# Fitting a helical minibinder to a PilZ domain

The starting design was a 64-residue helical minibinder, modelled against the strands and neighbouring loops of a PilZ domain-containing protein from Leptospira.

Target sequence: MESERRLPRISPGDFSEFEVHLDLEGITLFGKLGNISEEGLCFLGEDDLLSDEIESQVLGSIVWAKGTKRLFFEGTVMWTQNSKIKNVIYHIAGIQFLEKINLTDSMLARSLEIK

Starting binder sequence: MSKKSLEDYSDEELVSFFYIVAAGFPKEAQDILEKYGKITAEDVKEILKENEEMYEAFLKFINQ

Co-folded model of the target and the binder:
Amino acid sequence: MESERRLPRISPGDFSEFEVHLDLEGITLFGKLGNISEEGLCFLGEDDLLSDEIESQVLGSIVWAKGTKRLFFEGTVMWTQNSKIKNVIYHIAGIQFLEKINLTDSMLARSLEIK
Amino acid sequence: MSKKSLEDYSDEELVSFFYIVAAGFPKEAQDILEKYGKITAEDVKEILKENEEMYEAFLKFINQ
């Protein structure tokens, strides 16, 4: 279970062309992909609405700007944090997938094309 | 010189970058946040020394 490092860790910079759309109780939240693994992702939101939603379940999709496909997921908001870097505020949320996502067939291919 | 290290960034930047990287490891990060509470730059350095996968992701993030 632990220490399985066969799956790559993809840095946020590699996903600068990816957006994340979340549906929380009928409200759509928009943001960027900050990081992703088979277990979850970093949602970089436009505001701090998720800060009151720890433990809430969300439906979502990862959208590649250069393509037409979406990767759908269901997840739980595990924690949030606001951070400021060089006068830019990042509204960070860690979202754990309800079901692990197979990144080798879809996200790795896209990551390799971007790089 | 193309490789950046933790020493190239302010304490505030290290903490912020850590949160972004850690959010991609949400279960592991939850355990870390419960243990440390408010993360300092020194905590980041300690955590990354003990977590090879996060350290590699952190280095990739800052070297993009």

The binder's first helix lay across the strands, with its Ile20 against the target's Gly34, Leu44 and Ile92. Binder residues Tyr19, Ala23, Ala29 and Leu33 gathered around the target's Trp79, while Phe61, on the fourth helix, reached the target's Pro12.

A script chose the substitutions, applying each set to the best design so far. All structures and binding effects described here were computed rather than measured.

## The first helix and its surroundings

The first variant put isoleucine in place of Ala22, glutamine in place of Lys60 and tryptophan in place of Phe61. The set was predicted to reduce affinity. Ala22 had only grazed the target's Trp79 and Lys60 its Ser11, while Phe61 had rested on its Pro12. The variant could not be placed reliably, so its contacts could not show which change hurt.

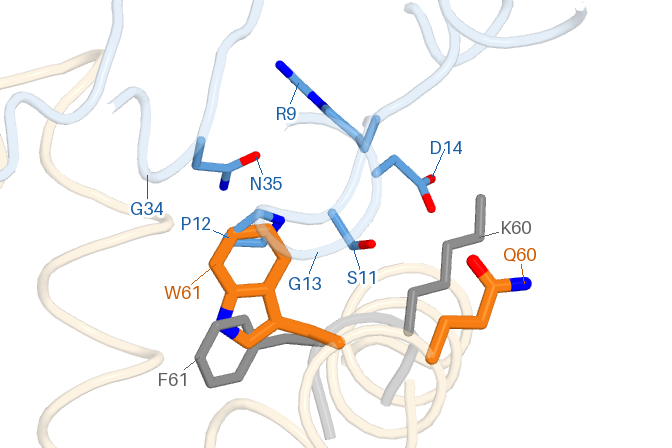
Tryptophan in place of Phe61 and glutamine in place of Lys60, overlaid on the earlier pose near target Ser11 and Pro12, with old side chains gray, new ones orange and target residues blue. Each close-up shows one of several predicted models, with close polar atoms joined by dashes; only those that persist from model to model count as bonds in the text.

With phenylalanine swapped in for Ala23 and tryptophan for Phe25, the design ended up a weaker predicted binder. Ala23 had sat against the target's Cys42 and Trp79, and Phe25, in the loop after the first helix, against the target's Arg9. No dependable pose emerged. A ring may have been too large for the space around alanine's methyl group.

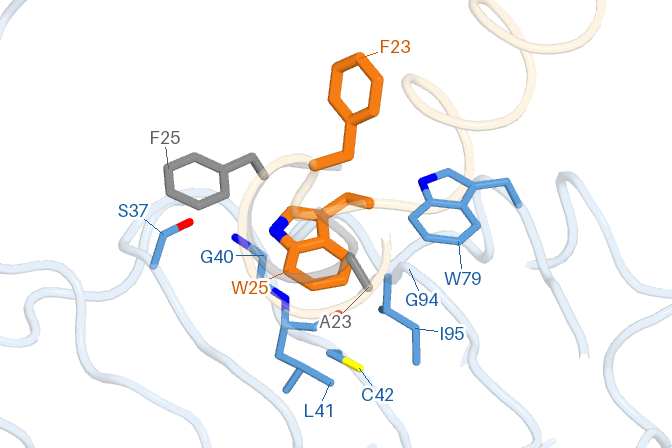
Phenylalanine in place of Ala23 and tryptophan in place of Phe25, overlaid on the earlier pose near target Cys42 and Trp79.

For proline in place of Ser16, alanine in place of Gly24 and lysine in place of Gln30, the computed binding outlook was positive. Ala24 kept glycine's backbone hydrogen bond to the target's Ser37 and added packing against its Asn35 and Ile36. Pro16 touched the target's Ser83 as well as Ile85, while Lys30, like the glutamine, made only glancing contact.

The added packing plausibly outweighed a lost backbone hydrogen bond from binder Val21 to target Asn35, though no substitution was tested alone. All three were carried forward.

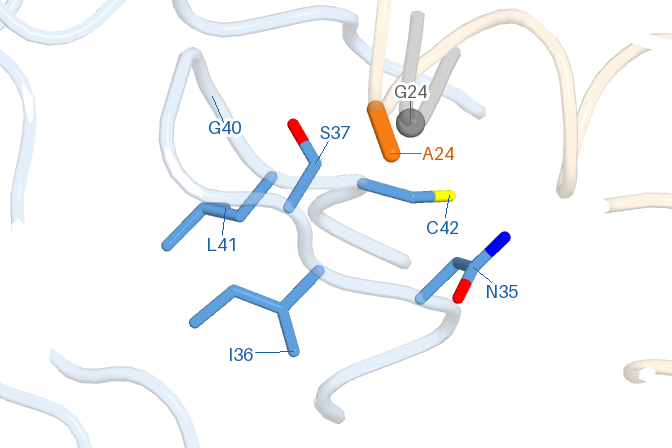
Alanine in place of Gly24, beside target Asn35, Ile36 and Ser37.

With tryptophan in place of Ala24 and valine in place of Ile62, the binder was predicted to fall far short of the best design so far. Ile62 had made no consistent contact, whereas Ala24 had lain directly against a target strand. Crowding by tryptophan was therefore the likelier cause, although there was no trustworthy pose to check.

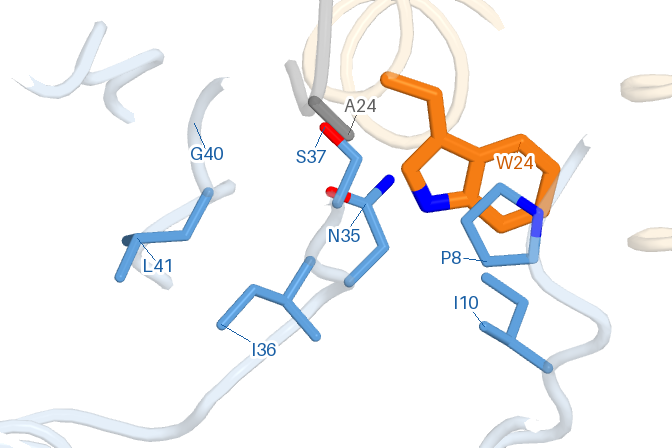
Tryptophan in place of Ala24, near target Asn35, Ile36 and Ser37.

The predicted binding outcome for phenylalanine in place of Ala22 and histidine in place of Ala24 was a large loss. Both exchanged a methyl group for a ring, one at the edge of the target's Trp79 and the other against its Asn35 and Ile36. The binder's placement became uncertain, perhaps because the helix could no longer lie close.

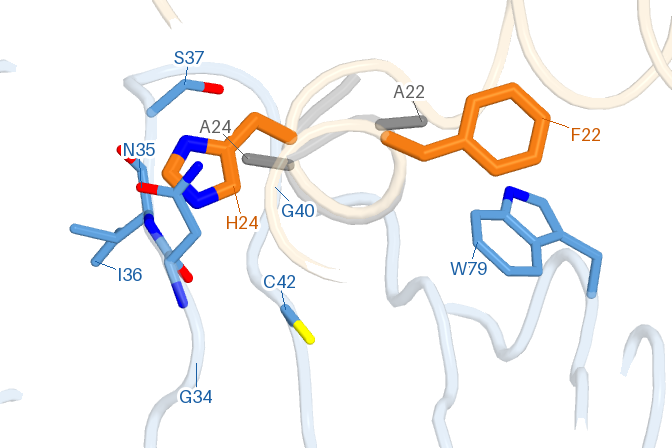
Histidine in place of Ala24 and phenylalanine in place of Ala22, overlaid on the earlier pose near target Asn35 and Trp79.

With glycine installed in place of Ala23 and isoleucine in place of Leu33, the design was predicted to be a far superior binder. Position 23 gave up packing on the target's Cys42 and Trp79 and formed a backbone-to-backbone hydrogen bond with its Leu41. Ile33 stayed against target Trp79, now joined by binder Ala22, and binder Pro26 reached target Glu39.

Removing a methyl group may have let the helix settle closer, though isoleucine's different shape could also have helped. The pair was kept.

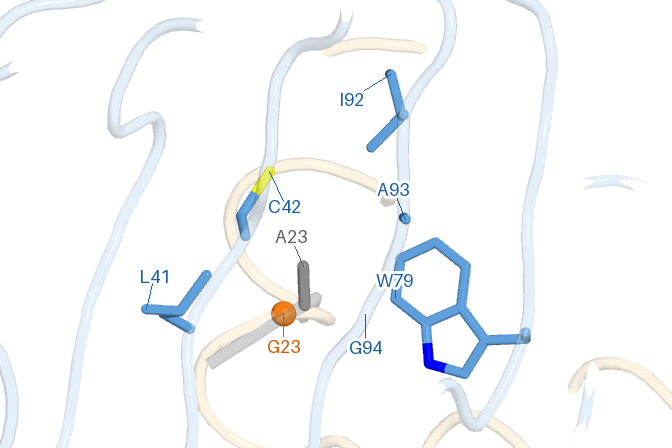
Glycine in place of Ala23, beside target Leu41, Cys42 and Trp79.

Arginine in place of Gly23, with tyrosine in place of Gln64, was predicted to reduce affinity sharply. Gly23 had met the target's backbone, and Gln64, at the binder's tip, had touched the target's Pro12. The variant found no convincing pose. Arginine probably could not fit where the two backbones had come together.

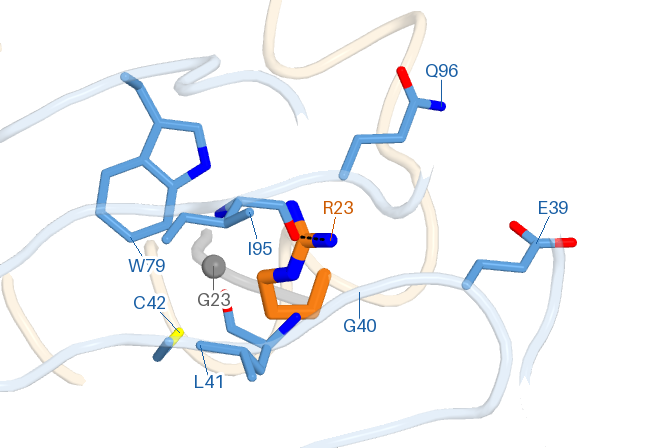
Arginine in place of Gly23, near target Leu41, Cys42 and Trp79.

Swapping in asparagine for Pro16 and proline for Glu52 left a much weaker predicted binder. Pro16 had packed against the target's Ser83 and Ile85. Asn16 hydrogen-bonded to target Ser83 and the backbone of Lys84 but let go of Ile85, and binder Pro26 lost target Ile95.

Surface hydrogen bonds compete with water and may have been poor compensation for nonpolar packing. Position 52 made no lasting contact either way, but proline could have disturbed the fourth helix.

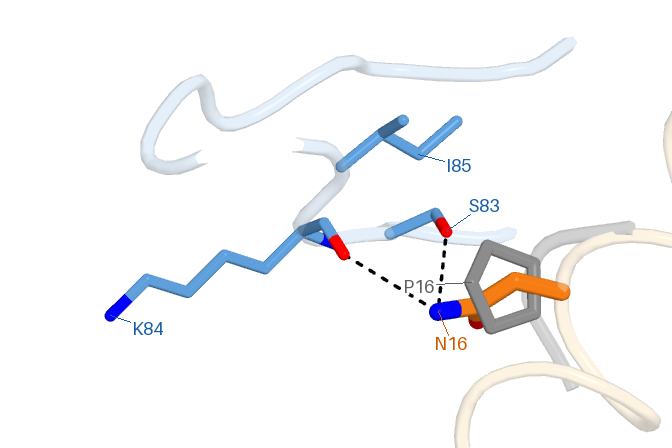
Asparagine in place of Pro16, beside target Ser83, Lys84 and Ile85.

## Around the turn into the second helix

The modelled binding outlook for lysine in place of Phe25 and glycine in place of Ala29 was favorable. Phe25 by then had no stable partner, and Lys25 only brushed the target's Glu39. Gly29 kept little of alanine's contact with target Trp79. Elsewhere, binder Ile20, Pro26 and Ile62 gained packing on target Ile92, Gly94 and Pro12, respectively, while some contacts disappeared, including the Gly23 hydrogen bond.

The substituted residues' own contacts did not explain the gain, which may have come from a small resettling of the interface. This became the best design so far.

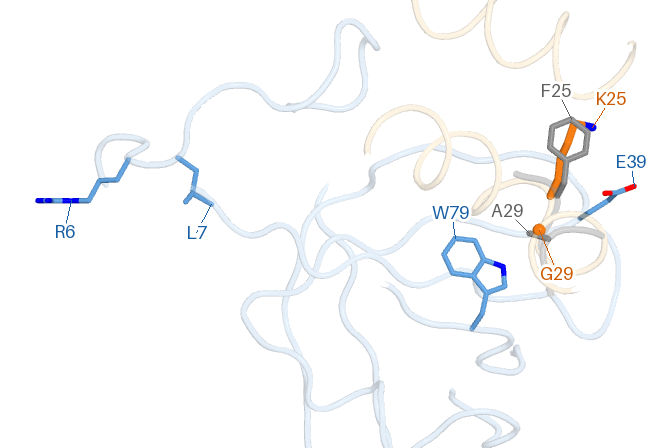
Glycine in place of Ala29 and lysine in place of Phe25, near target Glu39 and Trp79.

With proline in place of Ala24 and tryptophan in place of Phe61, the binder badly underperformed the best design so far in predicted binding. Pro24 kept alanine's contacts, but the pose shifted. Phe61 had covered the target's Ser11, Pro12 and Gly13, whereas Trp61 merely skimmed its Ile85, and binder Ile62 also left the loop. Either that lost packing or proline's strain on the helix could have been responsible.

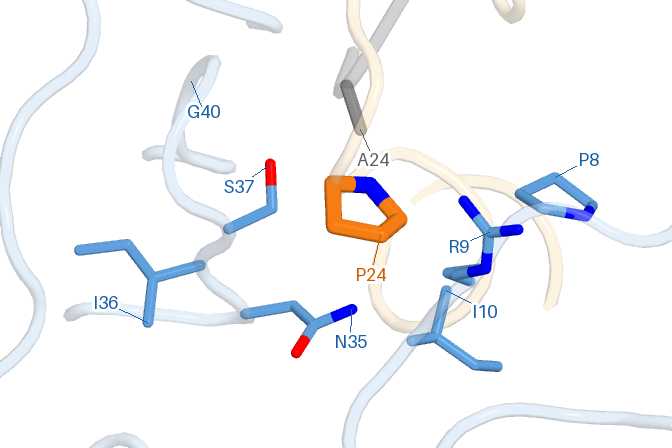
Proline in place of Ala24, beside target Asn35, Ile36 and Ser37.

## The faces of the first and fourth helices

For asparagine in place of Pro16 and tyrosine in place of Phe61, the computed binding outcome was a heavy loss. Asn16 again hydrogen-bonded to the target's Ser83 and Lys84. The binder shifted, with Tyr61 leaving the target's Pro12 loop for its Leu112, and binder Ile20 losing target Leu44 and Ile92. New hydrogen bonds apparently did not make up for lost hydrophobic contact.

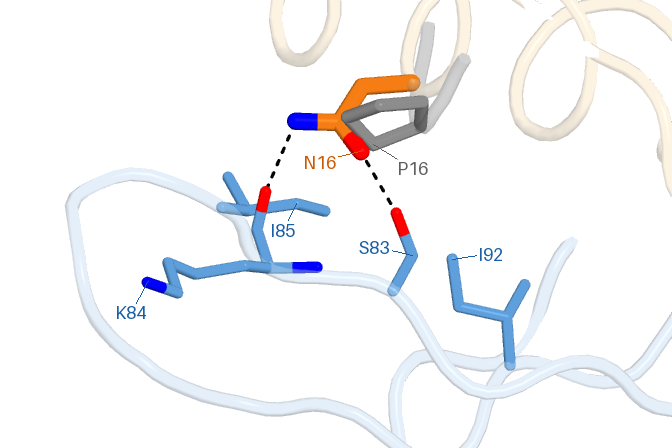
Asparagine in place of Pro16, near target Ser83, Lys84, Ile85 and Ile92.

With threonine installed in place of Ile20 and glutamine in place of Phe61, the design was expected to be a far inferior binder. Ile20 had nestled among the target's Ile10, Gly34, Cys42, Leu44 and Ile92. In the shifted pose, Thr20 offered only a backbone hydrogen bond to target Asn35, and Gln61 retained only target Pro12. These more polar side chains probably suited the largely nonpolar surfaces poorly.

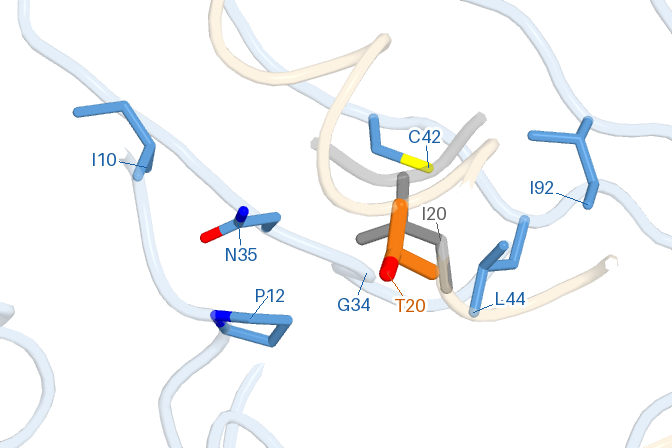
Threonine in place of Ile20, near target Ile10, Asn35, Leu44 and Ile92.

Valine in place of Phe61, with phenylalanine in place of Ile62, was predicted to lower affinity greatly. Val61 touched the target's Pro12 but no longer its Ser11 or Gly13, and Phe62 lost isoleucine's hold on that loop. Adjacent helix positions point about 100 degrees apart, which may be why moving the ring along by one failed to preserve its role.

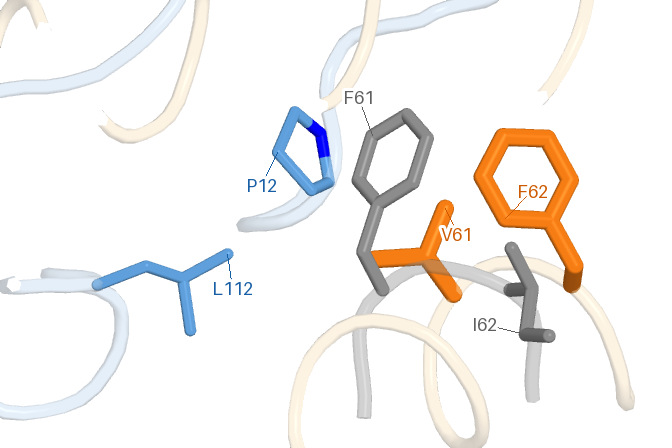
Valine in place of Phe61 and phenylalanine in place of Ile62, near target Pro12 and Leu112, with the old binder overlaid on the new pose.

## Across the first and second helices

Swapping in glutamate for Lys30 and leucine for Ile33 produced a much weaker binder in the predictions. In the best design so far, Lys30 formed a salt bridge with the target's Glu55 and Ile33 lay on its Trp79. The variant adopted a different pose, with Glu30 grazing target Arg5 and Arg6, and Leu33 on target Asn35 and Ile36. Leucine had fitted the original pose, so charge repulsion at position 30 was the stronger suspect.

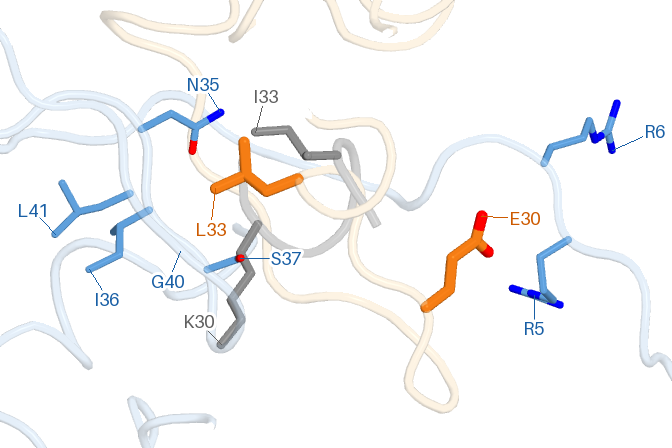
Leucine in place of Ile33 and glutamate in place of Lys30, near target Arg5, Arg6, Asn35 and Ile36, with the old binder overlaid on the new pose.

For asparagine in place of Val15 and threonine in place of Pro26, the predicted binding outlook was strongly negative. Val15 had scarcely reached the target. Pro26, however, had fitted against target Gly40, Met78, Gly94, Ile95 and Gln96, with a backbone hydrogen bond to Trp79. The variant had no reliable pose, plausibly because proline's compact ring had both filled this site and shaped the start of the second helix.

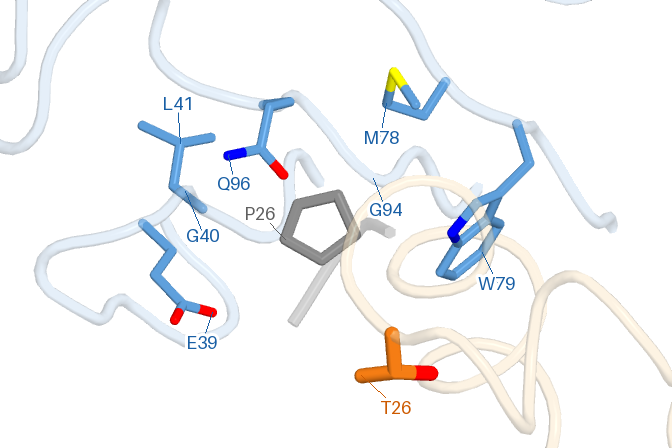
Threonine in place of Pro26, overlaid on the earlier pose near target Gly40, Trp79 and Gln96.

With leucine in place of Ala24 and methionine in place of Lys30, the binder trailed the best design so far by a wide predicted margin. The pose moved, and Leu24 touched target Ile10 and Asn35 but lost Ile36 and the hydrogen bond to Ser37. Met30 traded the salt bridge for packing on target Met78. Both the extra bulk and the missing charge may have mattered.

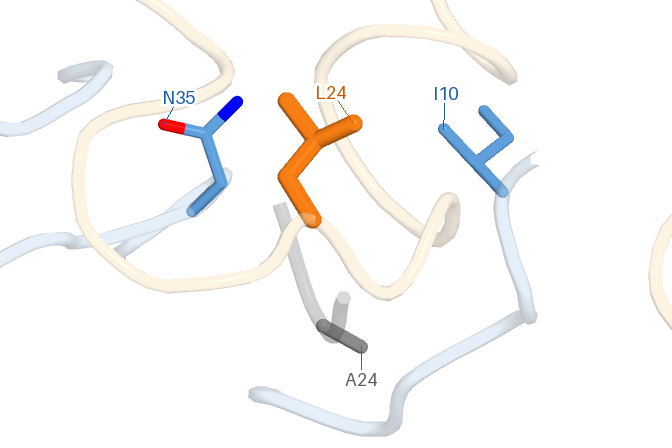
Leucine in place of Ala24, near target Ile10 and Asn35, with the old binder overlaid on the new pose.

The modelled binding outcome for arginine in place of Tyr19 and lysine in place of Ile20 was a steep loss. Tyr19 had lain against the target's Trp79, Gln81 and Ile92, beside the hydrophobic patch that held binder Ile20. No credible pose remained, consistent with the high cost of burying charges on a nonpolar surface.

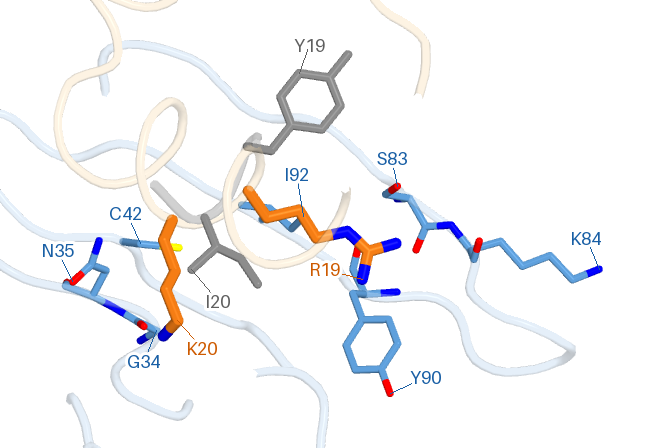
Lysine in place of Ile20 and arginine in place of Tyr19, overlaid on the earlier pose near target Gly34, Cys42 and Ile92.

With serine installed in place of Glu12 and arginine in place of Lys30, the design was predicted to be a roughly equivalent binder. Position 12 remained at the fringe of the target's Lys84 and Ile85. Arg30 kept the salt bridge to target Glu55 and added packing on Met78, perhaps offsetting contacts lost by binder Pro16 and Ile20. Neither substitution was kept.

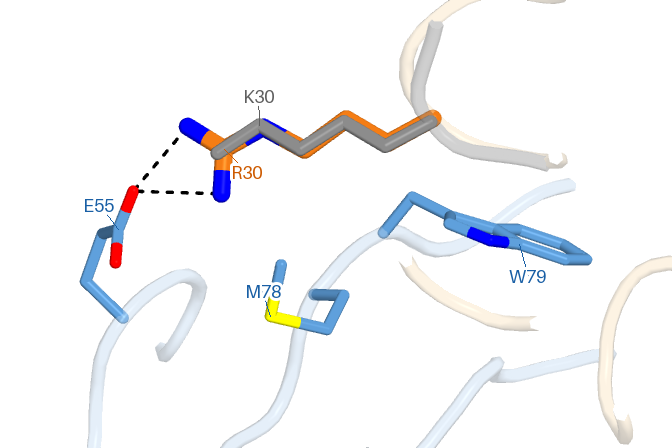
Arginine in place of Lys30, beside target Glu55, Met78 and Trp79.

## The whole interface

The best design overall carried Pro16, Gly23, Ala24, Lys25, Gly29, Lys30 and Ile33. It was predicted to bind far better than the start, with a confidently modelled interface.

Final binder sequence: MSKKSLEDYSDEELVPFFYIVAGAKPKEGKDIIEKYGKITAEDVKEILKENEEMYEAFLKFINQ

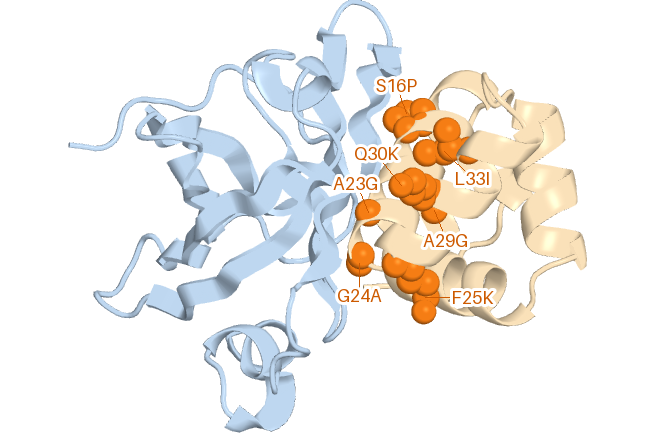
The final complex, with the target pale blue, the binder pale orange and side chains that differ from the start shown as orange spheres.

The predictions favored a binder that lay close against the target's strands, although substitutions always came in groups and each position's role remains an inference. Binder Tyr19 and Ile20 supplied aromatic and hydrophobic packing, flanked by Pro16 on target Ser83 and Ile85 and by Ile33 on target Trp79. Tiny residues suited positions 23 and 24, with glycine and alanine the preferred pair, and Pro26 fitted the site beside target Gly40 and Gly94.

Farther out, the predictions favored lysine or arginine at position 30, facing target Glu55, and Phe61 with Ile62 on the target's Pro12 loop. They argued against bulk at 23 or 24, charge at 19 or 20, a polar residue at 20, a negative charge at 30, replacing Pro26 or Phe61, and trading nonpolar packing for surface hydrogen bonds.